Q: A lone glutamate stands out on a largely nonpolar, helical patch of a gene transfer agent family protein from Alphaproteobacteria. How does a nanobody meet that surface?

The target sequence is: MSEGFKNSLHLRLGGDDYRLRPTFQAIMDMEERLGGLLGLAVRAAEGDFGLKEMTVIIWACMEERLAFDKVGTLILAQGLTEVSPVVRALLTLCLTGAQESPER

The starting nanobody is: DVQLVESGGGLVQPGGSLRLSCAASGFTVEGWILGWFRQAPGKEREFIGAIVLASGETFYAVSVKGRFTISRDNSKNTLYLQMNSLRPEDTAVYYCAALEVSLPLATIGVYWGQGTLVTVSS

A: That glutamate, target E46, forms a salt bridge with binder R45 and a hydrogen bond with binder W112, both in the framework. Binder I33, F37, F47 and L99 together cover target L38, G39 and V42, while CDR3 also reaches the target helix carrying T92 and L95. Numbering is sequential along each chain and follows no antibody scheme. Every structure and binding effect described here is computed, not measured. Each step mutates the parent sequence, meaning the best nanobody so far.

Q: What does V101->L + G109->R do?

A: The pair is predicted to stabilize the complex greatly, and both mutations enter the parent sequence. In CDR3, leucine keeps valine's contacts with target T92 and L95, while position 109 still only grazes target A45. Their neighbors shift: binder L103 gains target A89, binder A106 moves from target A89 to P85, and binder I108 trades target T92 and L95 for R88. The loop may sit better overall, but neither mutation can be credited alone.

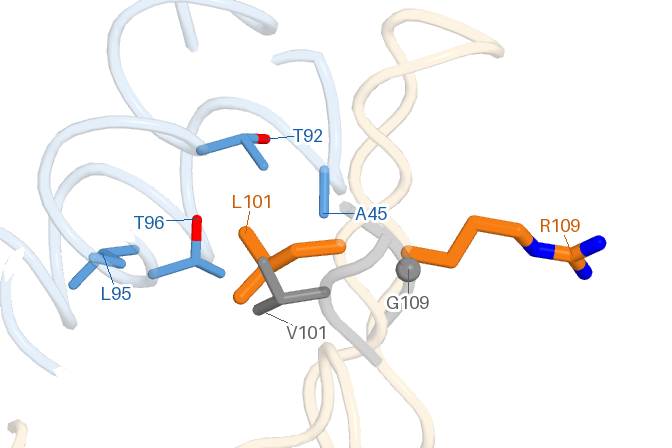
V101->L + G109->R is shown with old side chains in gray, new ones in orange, and target A45, T92, L95 and T96 in blue. Throughout, dashed lines are the polar contacts of just the one model drawn; the text follows the consensus of the predictions, so the two can differ.

Q: And V110->L?

A: A large destabilization is predicted, so valine stays. This CDR3 residue rests against target A45 and E46, and with leucine the nanobody cannot be placed reliably. The space may suit only a short, branched side chain.

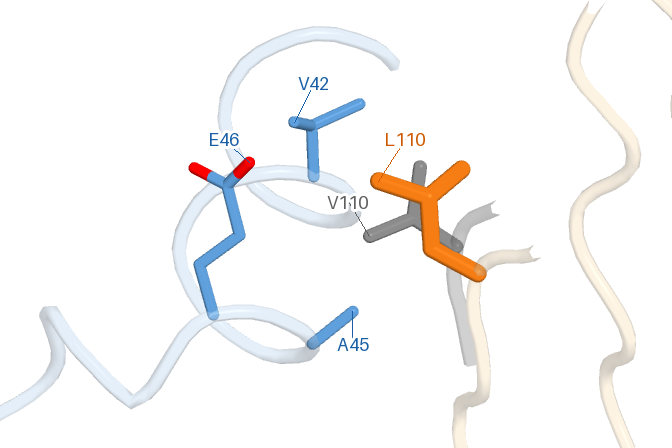
V110->L appears beside target V42, A45 and E46.

Q: How does I108->H fare?

A: It is predicted to destabilize the complex severely. The CDR3 isoleucine nestles among target A41, A45, R88 and L91, spanning both helices. Histidine yields no dependable structure, plausibly because a flat, polar ring suits this mostly nonpolar hollow poorly.

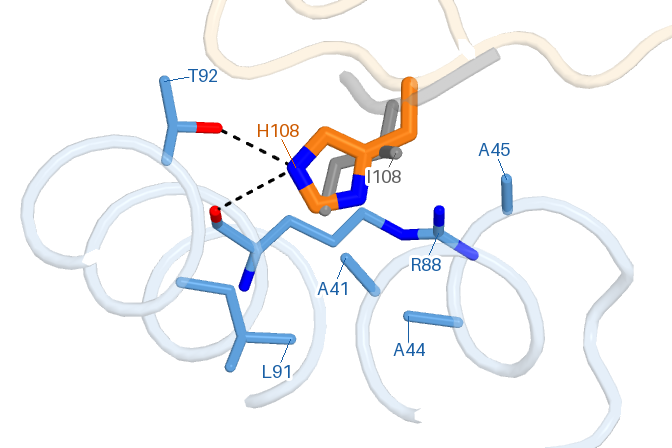
I108->H is drawn among target A41, A45, R88 and L91.

Q: What about T58->L, in CDR2?

A: This step is predicted to stabilize the complex substantially, and L58 is carried forward. Neither threonine nor leucine keeps in touch with the target. Elsewhere, binder A106 gains a backbone hydrogen bond to target R88. The effect may be indirect, as contacts at position 58 do not explain it.

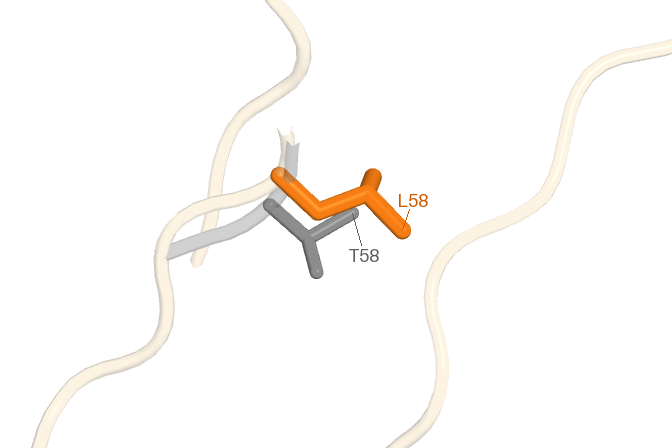
T58->L is shown with no target residue near enough to draw.

Q: What comes of L101->F + R109->Y?

A: Together they are expected to destabilize the complex sharply. Binder L101 lies against target T92 and L95, whereas binder R109 just brushes target A45. With both aromatic rings, the binding arrangement is uncertain. Crowding is possible, though either mutation could be responsible.

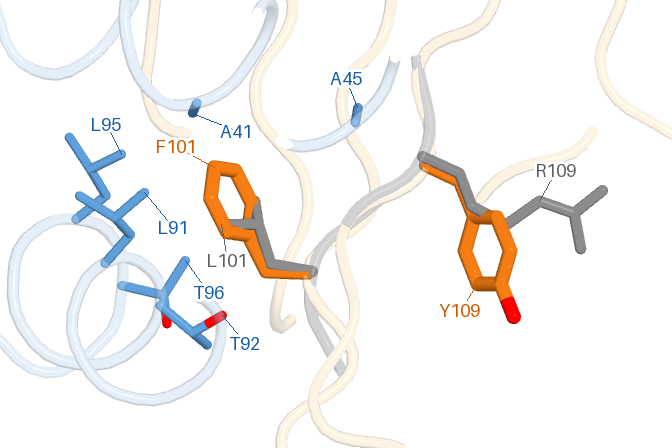
L101->F + R109->Y appears with target A45, L91, T92 and L95.

Q: And L101->Y + I108->E?

A: The prediction is a much less stable complex, with no trustworthy geometry. The mutations replace the leucine touching target T92 and L95 and the isoleucine between the helices. Although target R88 is nearby, burying a charge beside target A41 and L91 is probably costly, and tyrosine may add its own penalty.

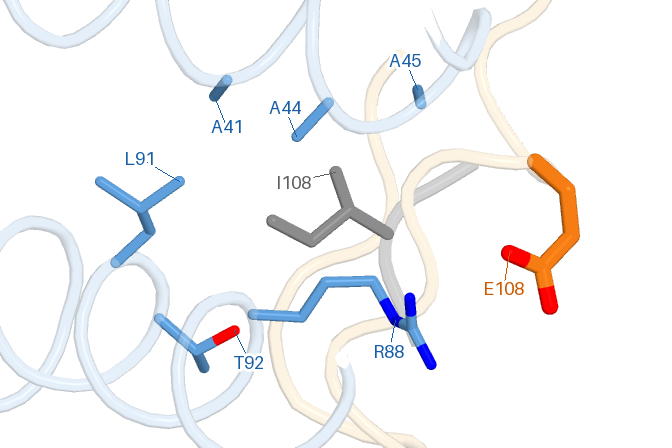
I108->E, with the variant laid onto the parent's pose, is shown near target A41, A45, R88 and L91.

Q: What happens with A106->I?

A: Isoleucine is predicted to destabilize the complex greatly. The CDR3 alanine touches target P85 while its backbone bonds to target R88. The variant has no convincing placement, which suggests that such a close approach leaves little room for bulk.

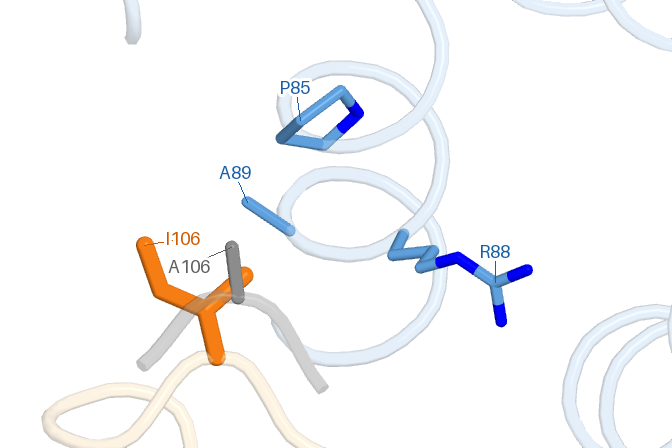
A106->I is drawn beside target P85, R88 and A89.

Q: How about T107->S?

A: It is computed to destabilize the complex by a wide margin. Threonine and serine alike only skim target R88 and T92, so the contacts leave this unexplained. Threonine's branching might help hold the shape of CDR3.

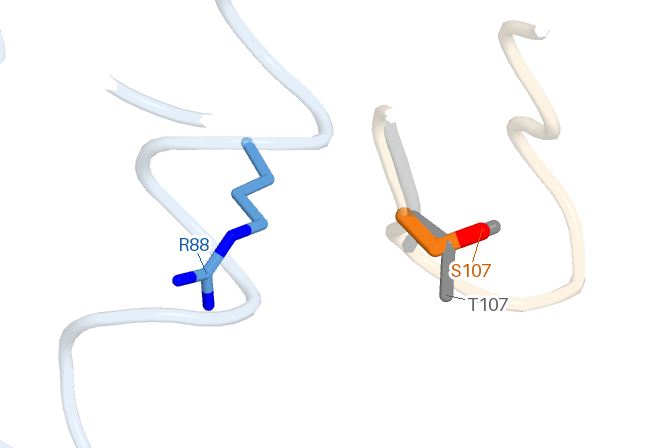
T107->S appears next to target R88.

Q: What does A106->D do?

A: Strong destabilization is predicted. Aspartate could in principle pair with target R88, but no reliable structure emerges. As with isoleucine, a larger side chain may disturb alanine's close fit against target P85 and its backbone bond to R88.

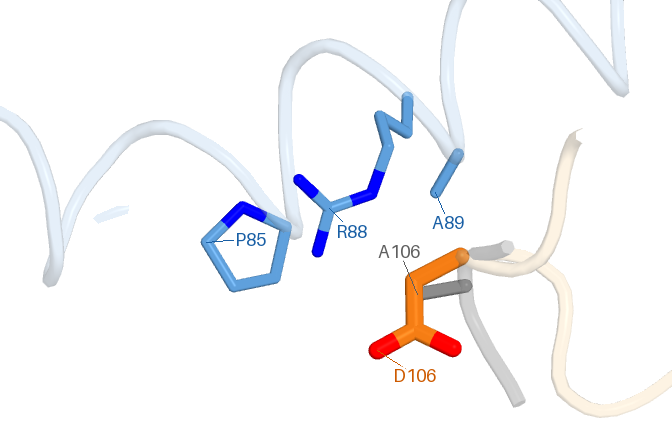
A106->D is shown with target P85, R88 and A89.

Q: And L99->I?

A: This swap is predicted to destabilize the complex heavily. Leucine, at the base of CDR3, leans on target V42, while the isoleucine variant cannot be positioned with confidence. The two are alike in size and greasiness, so the location of the branch probably matters.

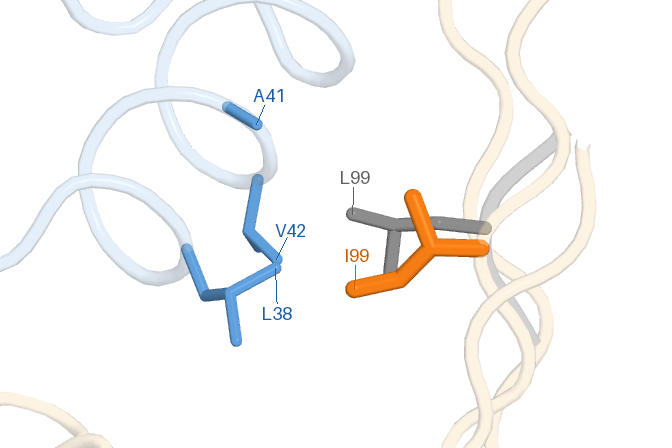
L99->I is drawn near target L38, A41 and V42.

Q: What follows from E57->R?

A: It is predicted to stabilize the complex, and R57 joins the parent sequence. The CDR2 glutamate has no lasting target contact, whereas arginine hydrogen-bonds to the backbone of target C94. Binder I33 also gains target T96, and binder F59 gains target L95. A long hydrogen-bond donor seems to draw this edge of the interface together.

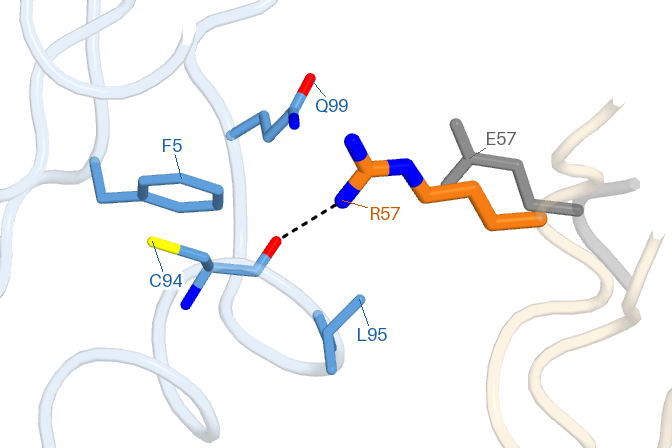
E57->R appears with target F5, C94, L95 and Q99.

Q: How does A106->D + I108->L turn out?

A: The combination is predicted to destabilize the complex greatly. Aspartate forms a salt bridge with target R88, replacing alanine's backbone bond and its contact with target P85. Leucine keeps target A45 and R88 and adds A44, but loses A41 and L91. Binder V110 gains target V42, yet the contacts that arrive with binder R57 disappear. The salt bridge apparently cannot make up for the altered fit.

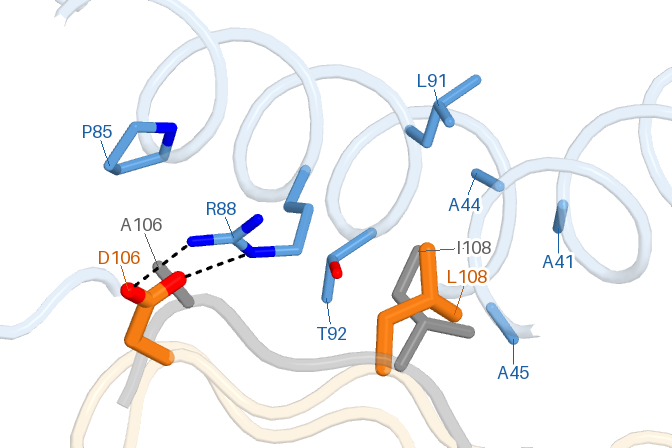
A106->D + I108->L is shown among target A41, A44, A45, P85, R88 and L91.

Q: What about I33->L + V110->N?

A: A far less stable complex is expected, and its structure is unclear. In CDR1, I33 touches target L38, L95 and T96, while binder V110 meets target A45 and E46. One mutation moves a branch and the other adds polarity, and their effects cannot be separated.

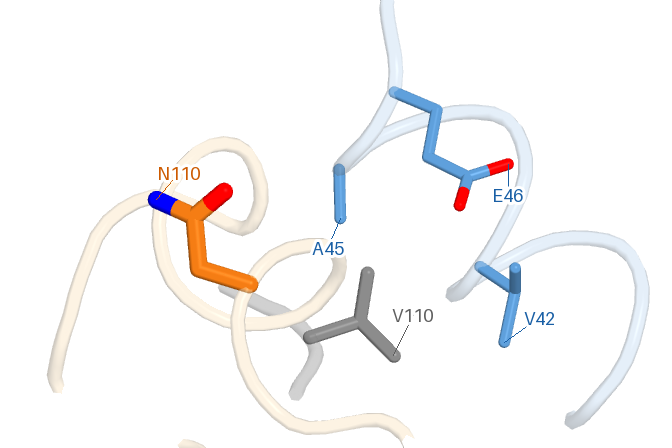
V110->N, with the variant overlaid on the parent's pose, appears beside target V42, A45 and E46.

Q: And I33->Q?

A: Glutamine is predicted to destabilize the complex severely, leaving no credible binding arrangement. Isoleucine offers a nonpolar surface to target L38, L95 and T96. An amide there would probably give up water without finding good hydrogen-bond partners.

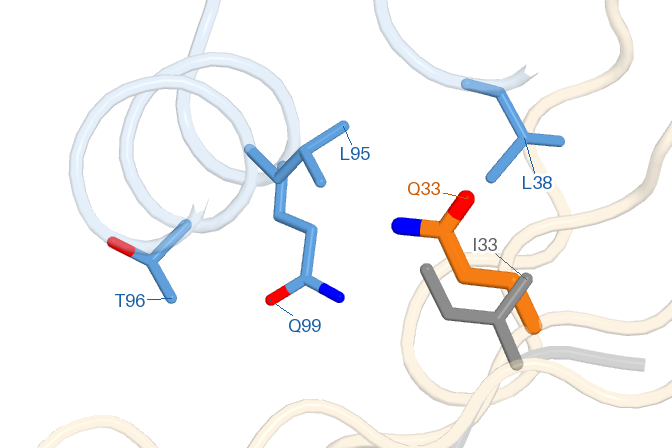
I33->Q is drawn with target L38, L95, T96 and Q99.

Q: What is the effect of R57->N + I108->T?

A: The pair is computed to destabilize the complex sharply, and the nanobody's placement becomes doubtful. Asparagine may be too short to reach the backbone of target C94 as arginine does. Threonine would bring less nonpolar bulk than isoleucine to target A41, A45 and L91. Either could account for the loss.

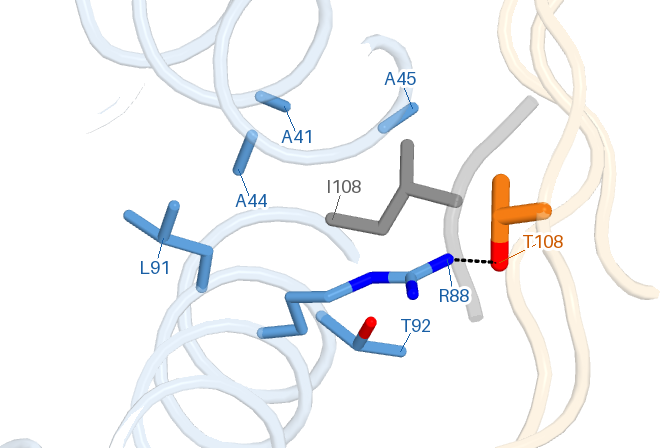
I108->T is shown among target A41, A45, R88 and L91.

Q: How does L101->S + T107->E fare?

A: Here the predicted destabilization is large, with no well-defined structure. In the current parent, L101 contacts target T92 and binder T107 lightly brushes target R88. Serine removes nonpolar surface and glutamate may unsettle the loop, but their shares are unknown.

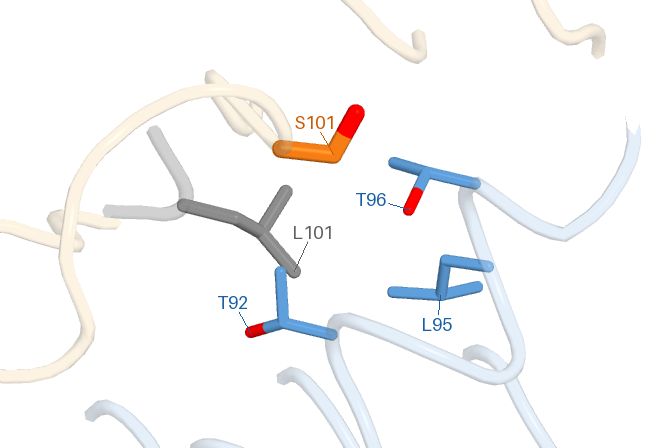
L101->S appears near target T92, L95 and T96.

Q: And R57->Y + I108->M?

A: This step is predicted to destabilize the complex strongly. Methionine retains isoleucine's contacts with target A41, A45, R88 and L91, but tyrosine loses the bond to target C94. Binder I33, F59 and L99 also part from target T96, L95 and V42, respectively. Losing arginine is a plausible cause, though methionine may contribute.

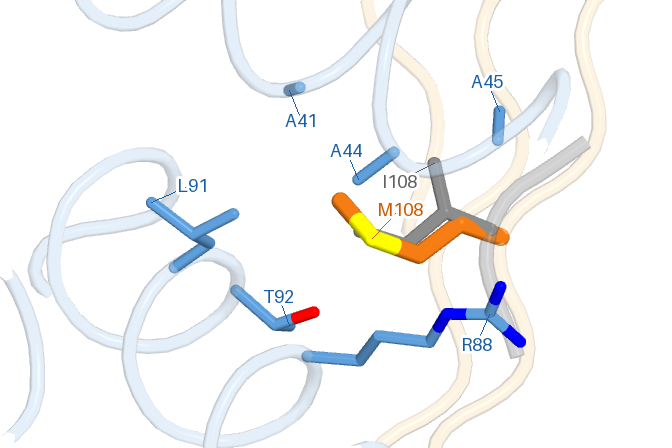
I108->M is drawn among target A41, A45, R88 and L91.

Q: Which design ranks highest overall?

A: The one carrying V101->L + G109->R + T58->L + E57->R, whose complex is predicted to be far more stable than the starting one, with a confidently modelled interface.

Its sequence is: DVQLVESGGGLVQPGGSLRLSCAASGFTVEGWILGWFRQAPGKEREFIGAIVLASGRLFYAVSVKGRFTISRDNSKNTLYLQMNSLRPEDTAVYYCAALELSLPLATIRVYWGQGTLVTVSS

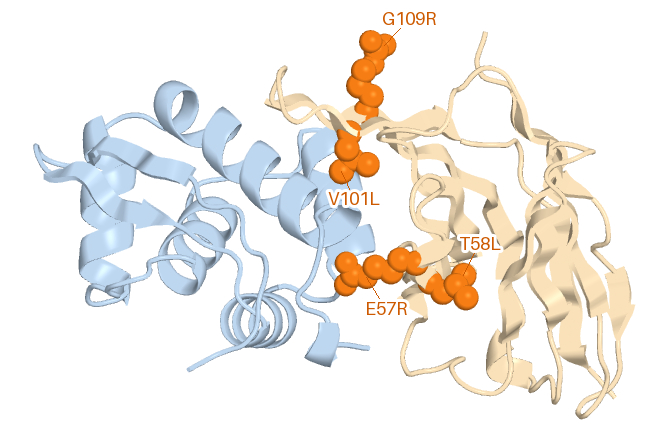
The whole complex shows the target in pale blue and the binder in pale orange, with side chains that differ from the start as orange spheres.

Q: What does this target want from a binder?

A: The predictions favor closely fitted aliphatic side chains: binder I108 between the helices, I33 against target L38 and L95, binder L99 on target V42, and binder V110 beside target A45. Binder L101 and L103 cover target T92, although L101 is favored only as part of a pair with R109. In the same loop, they favor a small alanine at 106 and threonine at 107.

Around that core, the preferred design holds target E46 with binder R45 and W112, neither of which is varied here, and reaches the backbone of target C94 with binder R57. Leucine is favored at binder position 58 despite lacking a steady contact.

The predictions disfavor polar side chains at binder positions 33 and 108, larger ones at 106 and 110, and the tested pairs that put an aromatic ring at 101. Even conservative swaps at 99, 107 and 110 carry large predicted costs, so shape appears to matter as much as chemical class.